Researcher: The target is organomercurial lyase from Pseudomonadota.

Target sequence: MDKTIYSKKIAESLSSGNHPEEFATLFVTLLRQLVLGRPVSLVALDAALGWPAQKVATVLEQAPGTEYDEQGNILGLALTLRETPHVFEVEGRRLYTWCALDTLMFPVLIGKTARVASRCA

Starting binder sequence: NSKIIFDIELKPKDPKYLDDVKDVFKKIKKHEKDEKIFKIQKEKAIKTLEKLSKYSKKLKDVRDIIINN

Backbone model:
């Protein structure tokens, strides 16, 4: 599926989804953990947010494009460990974004210097 | 062959950060040929930046650059 559609769904979930403040808190927390360069477990996210078991999974129902590995850990949501044309390298860790515009907001949101690069075919 | 649109280090605590963001945004706009796709991406970015501004006040400045360019 086109990542533009998934990215639009994230913006909608932040504005008018079910419990948009919870989605925003989850999104920022997830981004800040993904920059560590490893898949992020749903259990660890629930714990970090002080949420009951399986609540992260429920909130992520608003984000159908969320990328998971075979163990069910999160690989990406706008910021991703999965290769795309849009590079987001932070503290020696190579990540990617779903769209080029995401590279402009994430360094401020995580408070870190990042090398950002984008290519087109 | 692929073409590099931008390749730059963004430093959010650097006084040049917002100038660099503006330069990158203009390069993205120049290279996105599909006006419908770009409009959707721009609208998404503006809404996301607005909603996340409580987590970093510089996100409002980034949002303003995108709105005004």

Modeller: All structures and binding effects here are predictions, not measurements.

Researcher: Binder F6 lies against target A100 and V116 to S118, and binder I28 against target A100 and L101. Does F6L+I28V weaken binding?

Modeller: No, predicted binding looks unaffected. Both smaller side chains remain hydrophobic and keep their neighbours, except that L6 leaves target A100.

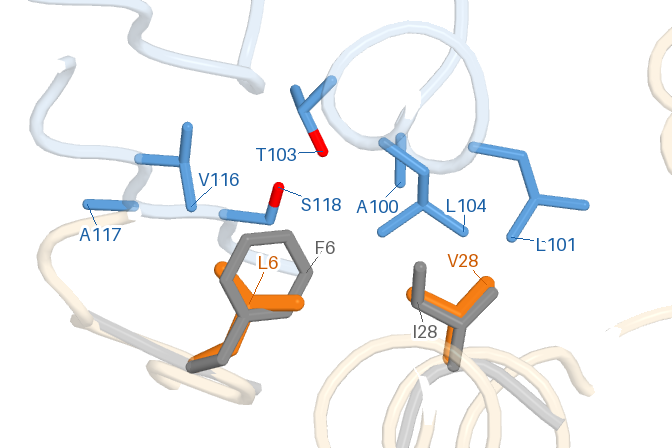
F6L+I28V near target A100, L101 and V116 to S118, with old side chains gray, new ones orange and target residues blue. In every panel, a dashed line is a polar contact in that particular model; the discussion ignores those that don't recur across predictions.

Researcher: Binder F6 also forms a backbone hydrogen bond with target S118, while binder E9 touches target T113. Would F6S+E9D bind any differently?

Modeller: Essentially no differently, as modelled. D9 still reaches target T113. S6 loses the bond and most packing, so the ring appears dispensable.

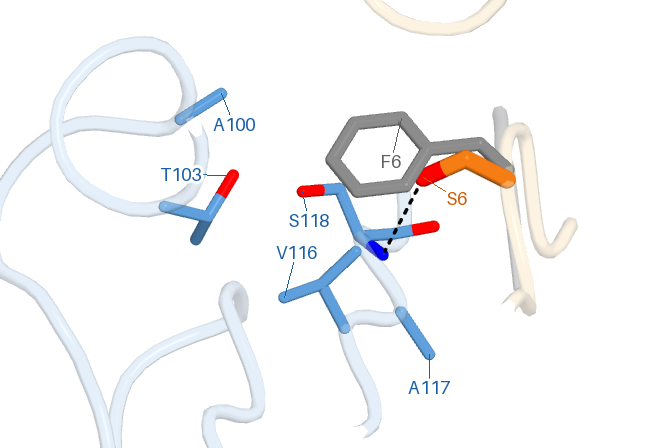
F6S beside target A100 and V116 to S118.

Researcher: Binder K3 bonds backbone to backbone with target C120, and binder I4 grazes target S118 and R119. Explain how K3P+I4L changes binding.

Modeller: It leaves predicted binding as is. P3 keeps the bond and rests on target C120, while L4 meets target R119. Extra contact at this end seems to matter little.

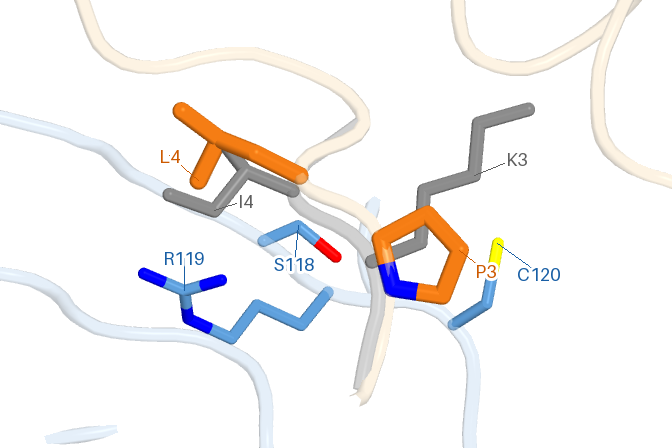
K3P+I4L beside target S118, R119 and C120.

Researcher: Binder N1 brushes target C120 and A121, and binder F25 covers target L101 and L104. If I introduce N1V+F25M, does binding go down?

Modeller: Yes, it is predicted to drop. V1 stays peripheral, while M25 touches only target L101. Flexible methionine may fill this hydrophobic space less well than a ring, though neither replacement is isolated.

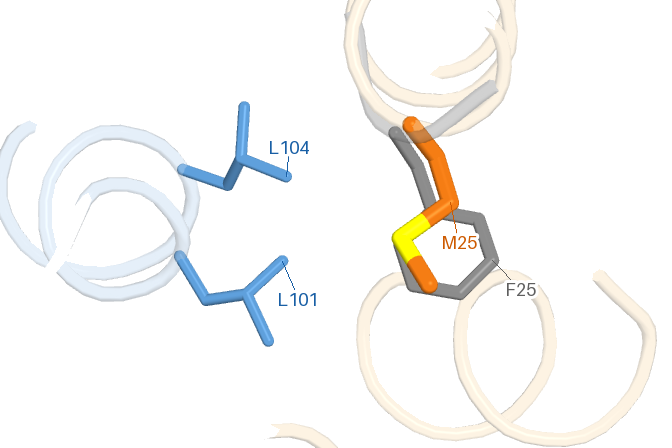
F25M beside target L101 and L104.

Researcher: Binder L10 sits against target L104, P107 and V116, and binder A45 against target L101. Does L10Y+A45L weaken binding?

Modeller: No, computed binding is about the same. Y10 keeps target P107 and its backbone bond to target A114 but leaves the other two, while L45 adds target M105. Losses and gains may cancel.

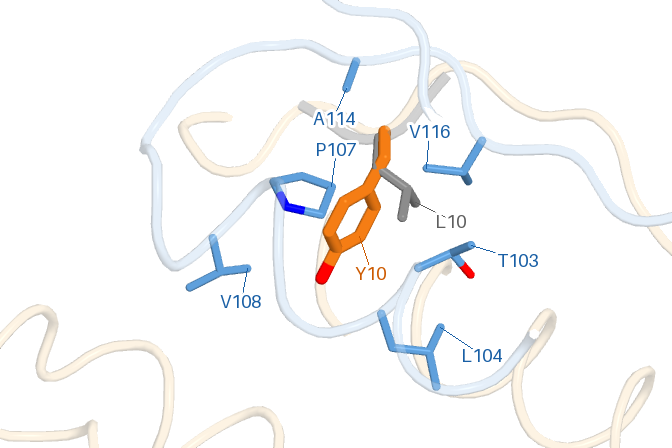
L10Y near target L104, P107, A114 and V116.

Researcher: Binder Y17 hydrogen-bonds to the backbone of target L104 and touches target V108. Together with binder F25, on target L101 and L104, it becomes Y17K+F25L. Would that bind differently?

Modeller: Yes, far more weakly in the prediction. K17 finds no stable partner, L25 leaves target L101, and binder V21, A45 and K58 lose contacts too. These aromatics probably support the surrounding packing, but their shares cannot be separated.

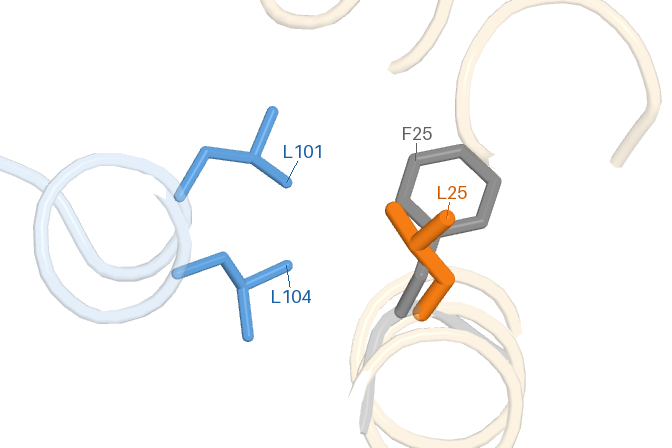
F25L beside target L101 and L104.

Researcher: Binder S2 touches target R119, and binder D7 forms a salt bridge with target R115. What does S2A+D7N do?

Modeller: It leaves modelled binding as is. A2 keeps its contact and N7 hydrogen-bonds to target R115, suggesting the charge is optional.

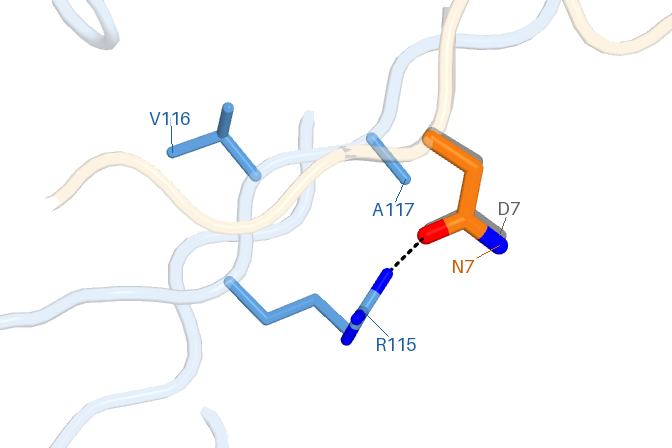
D7N beside target R115, V116 and A117.

Researcher: Binder K44 lies along target S7, K8 and A11 and pairs with target D102. Binder V62 skims target L104. With K44R+V62I, does binding go down?

Modeller: No, predicted binding goes up, and this candidate becomes the parent sequence. R44 keeps the packing without the salt bridge, and I62 lightly touches target L104, M105 and V108. Binder Y17 gains target P107, and binder Q41 gains target C99. A snugger overall fit may be responsible, but neither replacement can be credited alone.

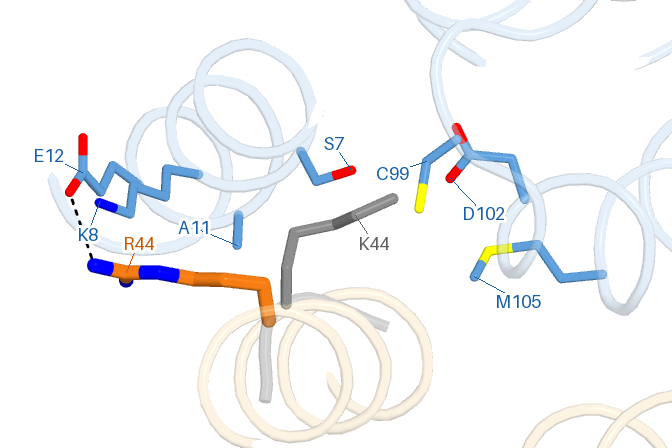
K44R near target S7, K8, A11 and D102.

Researcher: Binder F6 rests on target A100 and V116 to S118, while binder I62 has only those light contacts. Does F6Y+I62W weaken binding?

Modeller: Yes, greatly, by prediction, although Y6 adds a hydrogen bond to target S118 and W62 presses on target L104. The contacts do not explain it. Position 6 tolerates smaller residues, so crowding by tryptophan or the added hydroxyl is possible.

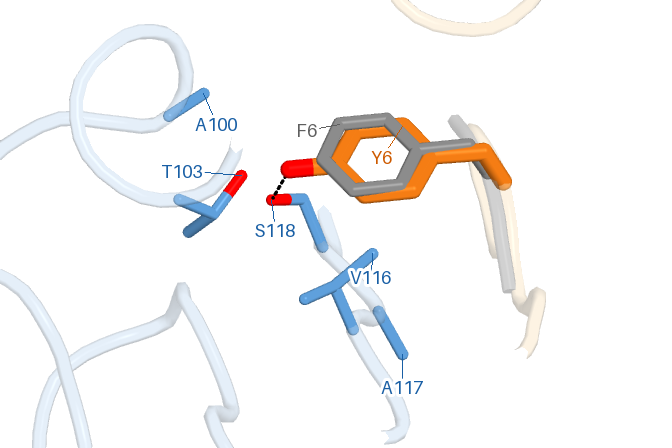
F6Y beside target A100 and V116 to S118.

Researcher: Binder A45 touches target L101, and binder L49 touches target M105. Would A45R+L49R bind differently from the parent sequence?

Modeller: Yes, much more weakly, as modelled. Neither arginine holds a contact, and the binder shifts position. This hydrophobic patch probably cannot accommodate long, charged side chains.

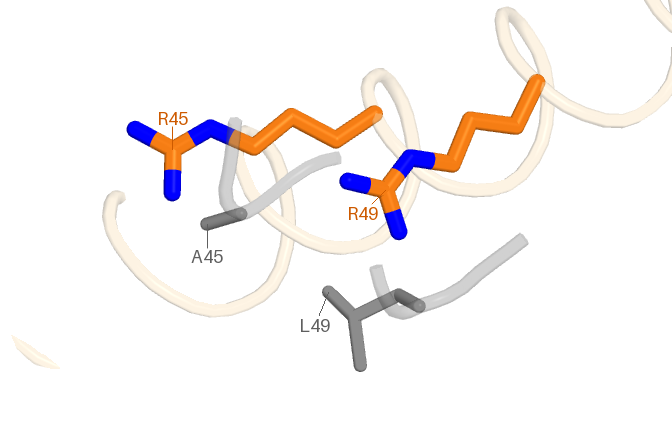
A45R+L49R with the old binder overlaid on the new pose and no target residue close enough to draw.

Researcher: Binder I4 now rests on target R119, and binder D7 pairs with target R115. Explain the effect of I4L+D7I.

Modeller: Predicted binding stays level. L4 keeps its contact, and I7 lies against target R115 and A117. Again the salt bridge looks expendable, perhaps because packing substitutes.

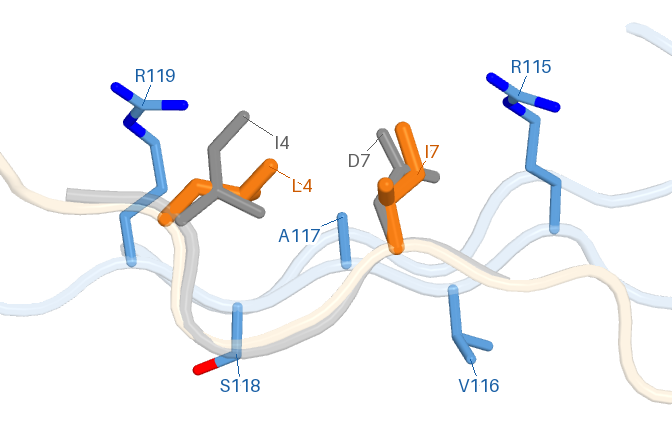
I4L+D7I along target R115 to R119.

Researcher: Binder H31 grazes target C120, and binder R44 lies along target S7, K8 and A11. If I introduce H31F+R44Q, does binding go down?

Modeller: No, it is expected to hold steady. F31 has no lasting contact, and Q44 trades target A11 for a hydrogen bond to the backbone of target T4. Position 44 apparently needs no positive charge.

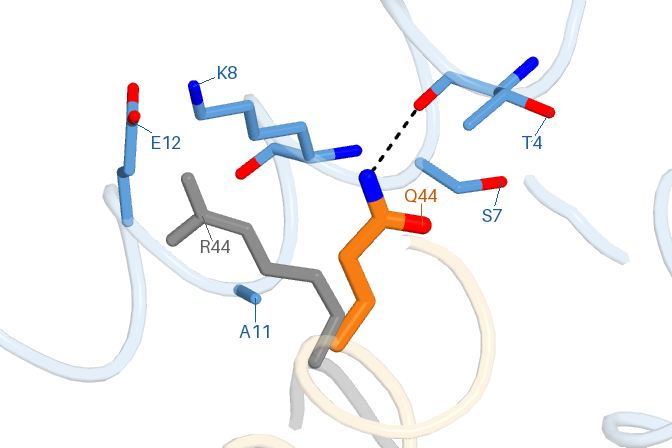
R44Q near target T4, S7, K8 and A11.

Researcher: Binder D7 has its salt bridge to target R115, and binder I40 now just brushes target K8. Does D7E+I40Q weaken binding?

Modeller: No, predicted binding looks unaffected. The longer E7 keeps the bridge, and Q40 gives up a contact that was probably marginal.

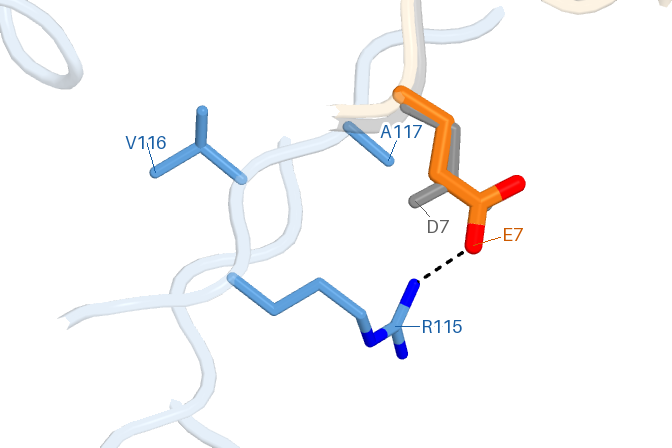
D7E beside target R115, V116 and A117.

Researcher: Binder K3 has its backbone bond to target C120, and binder T48 sits against target L14 and M105. Would K3S+T48P bind differently?

Modeller: Yes, more weakly in the model. S3 preserves the bond, but P48 swaps both partners for target F27, and neighbouring contacts rearrange. Proline lacks the backbone hydrogen a helix needs, making it the likelier cause.

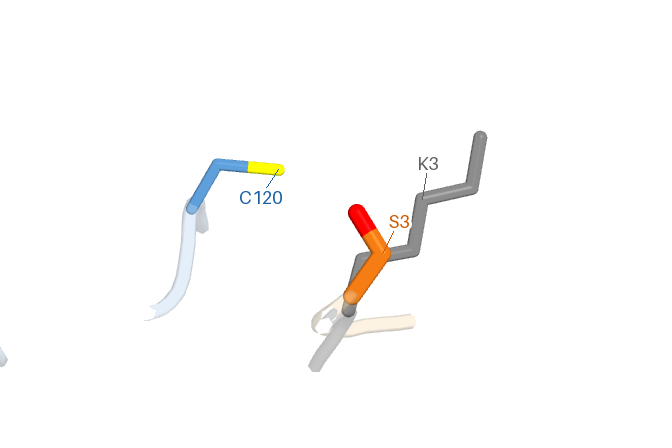
K3S beside target C120.

Researcher: Binder S2 touches target R119, and binder K58 touches target V108. How does S2V+K58M change binding?

Modeller: It leaves computed binding as is. Both contacts persist, and methionine plausibly stands in for lysine's hydrocarbon stem.

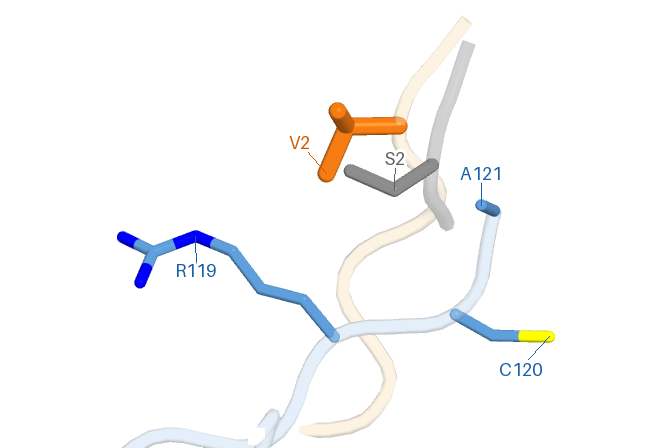
S2V near target R119, C120 and A121.

Researcher: Binder L52 nestles among target L14, A24, F27 and L109. Binder Y55 hydrogen-bonds to target T25 and touches target V28 and L109. With L52K+Y55S, does binding go down?

Modeller: Yes, the predicted drop is large. K52 touches only target V28 and L109, and S55 disengages. Putting charge in a hydrophobic pocket and removing the adjacent ring could both contribute.

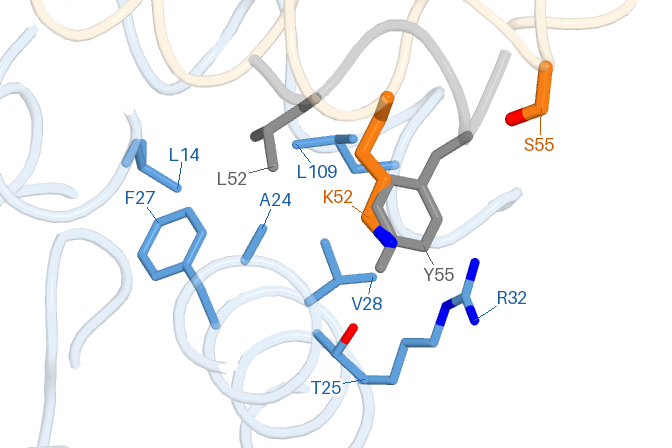
L52K+Y55S near target L14, A24, T25, F27, V28 and L109.

Researcher: Binder S2 lies against target R119, and binder K51 against target L14 and S15. Does S2G+K51A weaken binding?

Modeller: No, it is predicted to strengthen it, making this candidate the parent sequence. The G2 backbone hydrogen-bonds to target R119, A51 keeps only target L14, and binder I37 gains target M1. Glycine's flexibility or shedding the long lysine may improve the fit, but their effects are not separated.

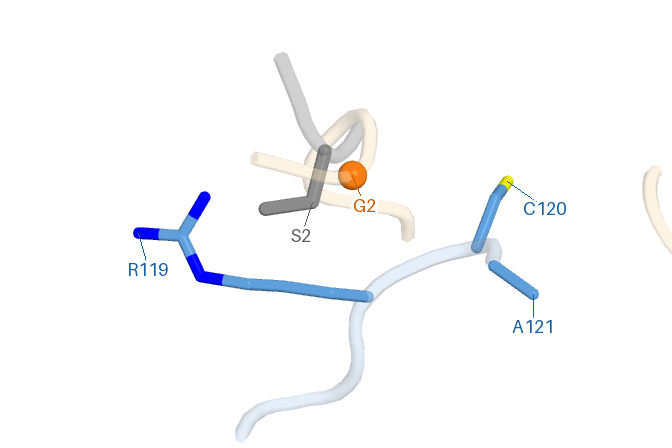
S2G near target R119, C120 and A121.

Researcher: Which design comes out best overall?

Modeller: The one carrying S2G+K44R+K51A+V62I. Its predicted binding is far better than the start's, with a confidently modelled interface in which binder R44 does pair with target D102.

Final binder sequence: NGKIIFDIELKPKDPKYLDDVKDVFKKIKKHEKDEKIFKIQKERAIKTLEALSKYSKKLKDIRDIIINN

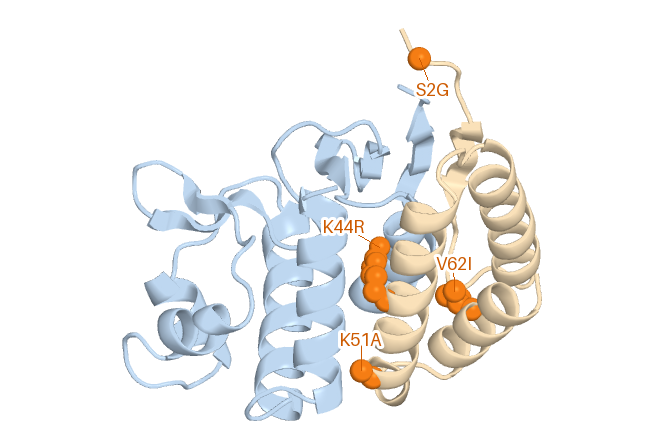
The final complex, with the target pale blue, the binder pale orange and side chains that differ from the start as orange spheres.

Researcher: What does this target want from a binder?

Modeller: The predictions favor a strand paired with the target's edge, beside helices covering its hydrophobic surface. Binder positions 3, 5, 6, 8 and 10 make backbone bonds along target A114 to C120. Side chains there are often negotiable, with binder position 7 accepting acidic, neutral polar or hydrophobic residues.

The helices look more demanding. The predictions favor aromatic binder Y17 and F25 around target L101, L104 and V108, uncharged A45, T48 and L49 against target L101 and M105, and L52 with Y55 around target L14, F27, V28 and L109. The best design also has glycine at binder position 2, arginine at 44, alanine at 51 and isoleucine at 62.

They disfavor charge at binder positions 45, 49 and 52, loss of the helical aromatics, proline at 48, and tyrosine at 6 combined with tryptophan at 62. Each warning comes from paired replacements, so individual blame remains an inference.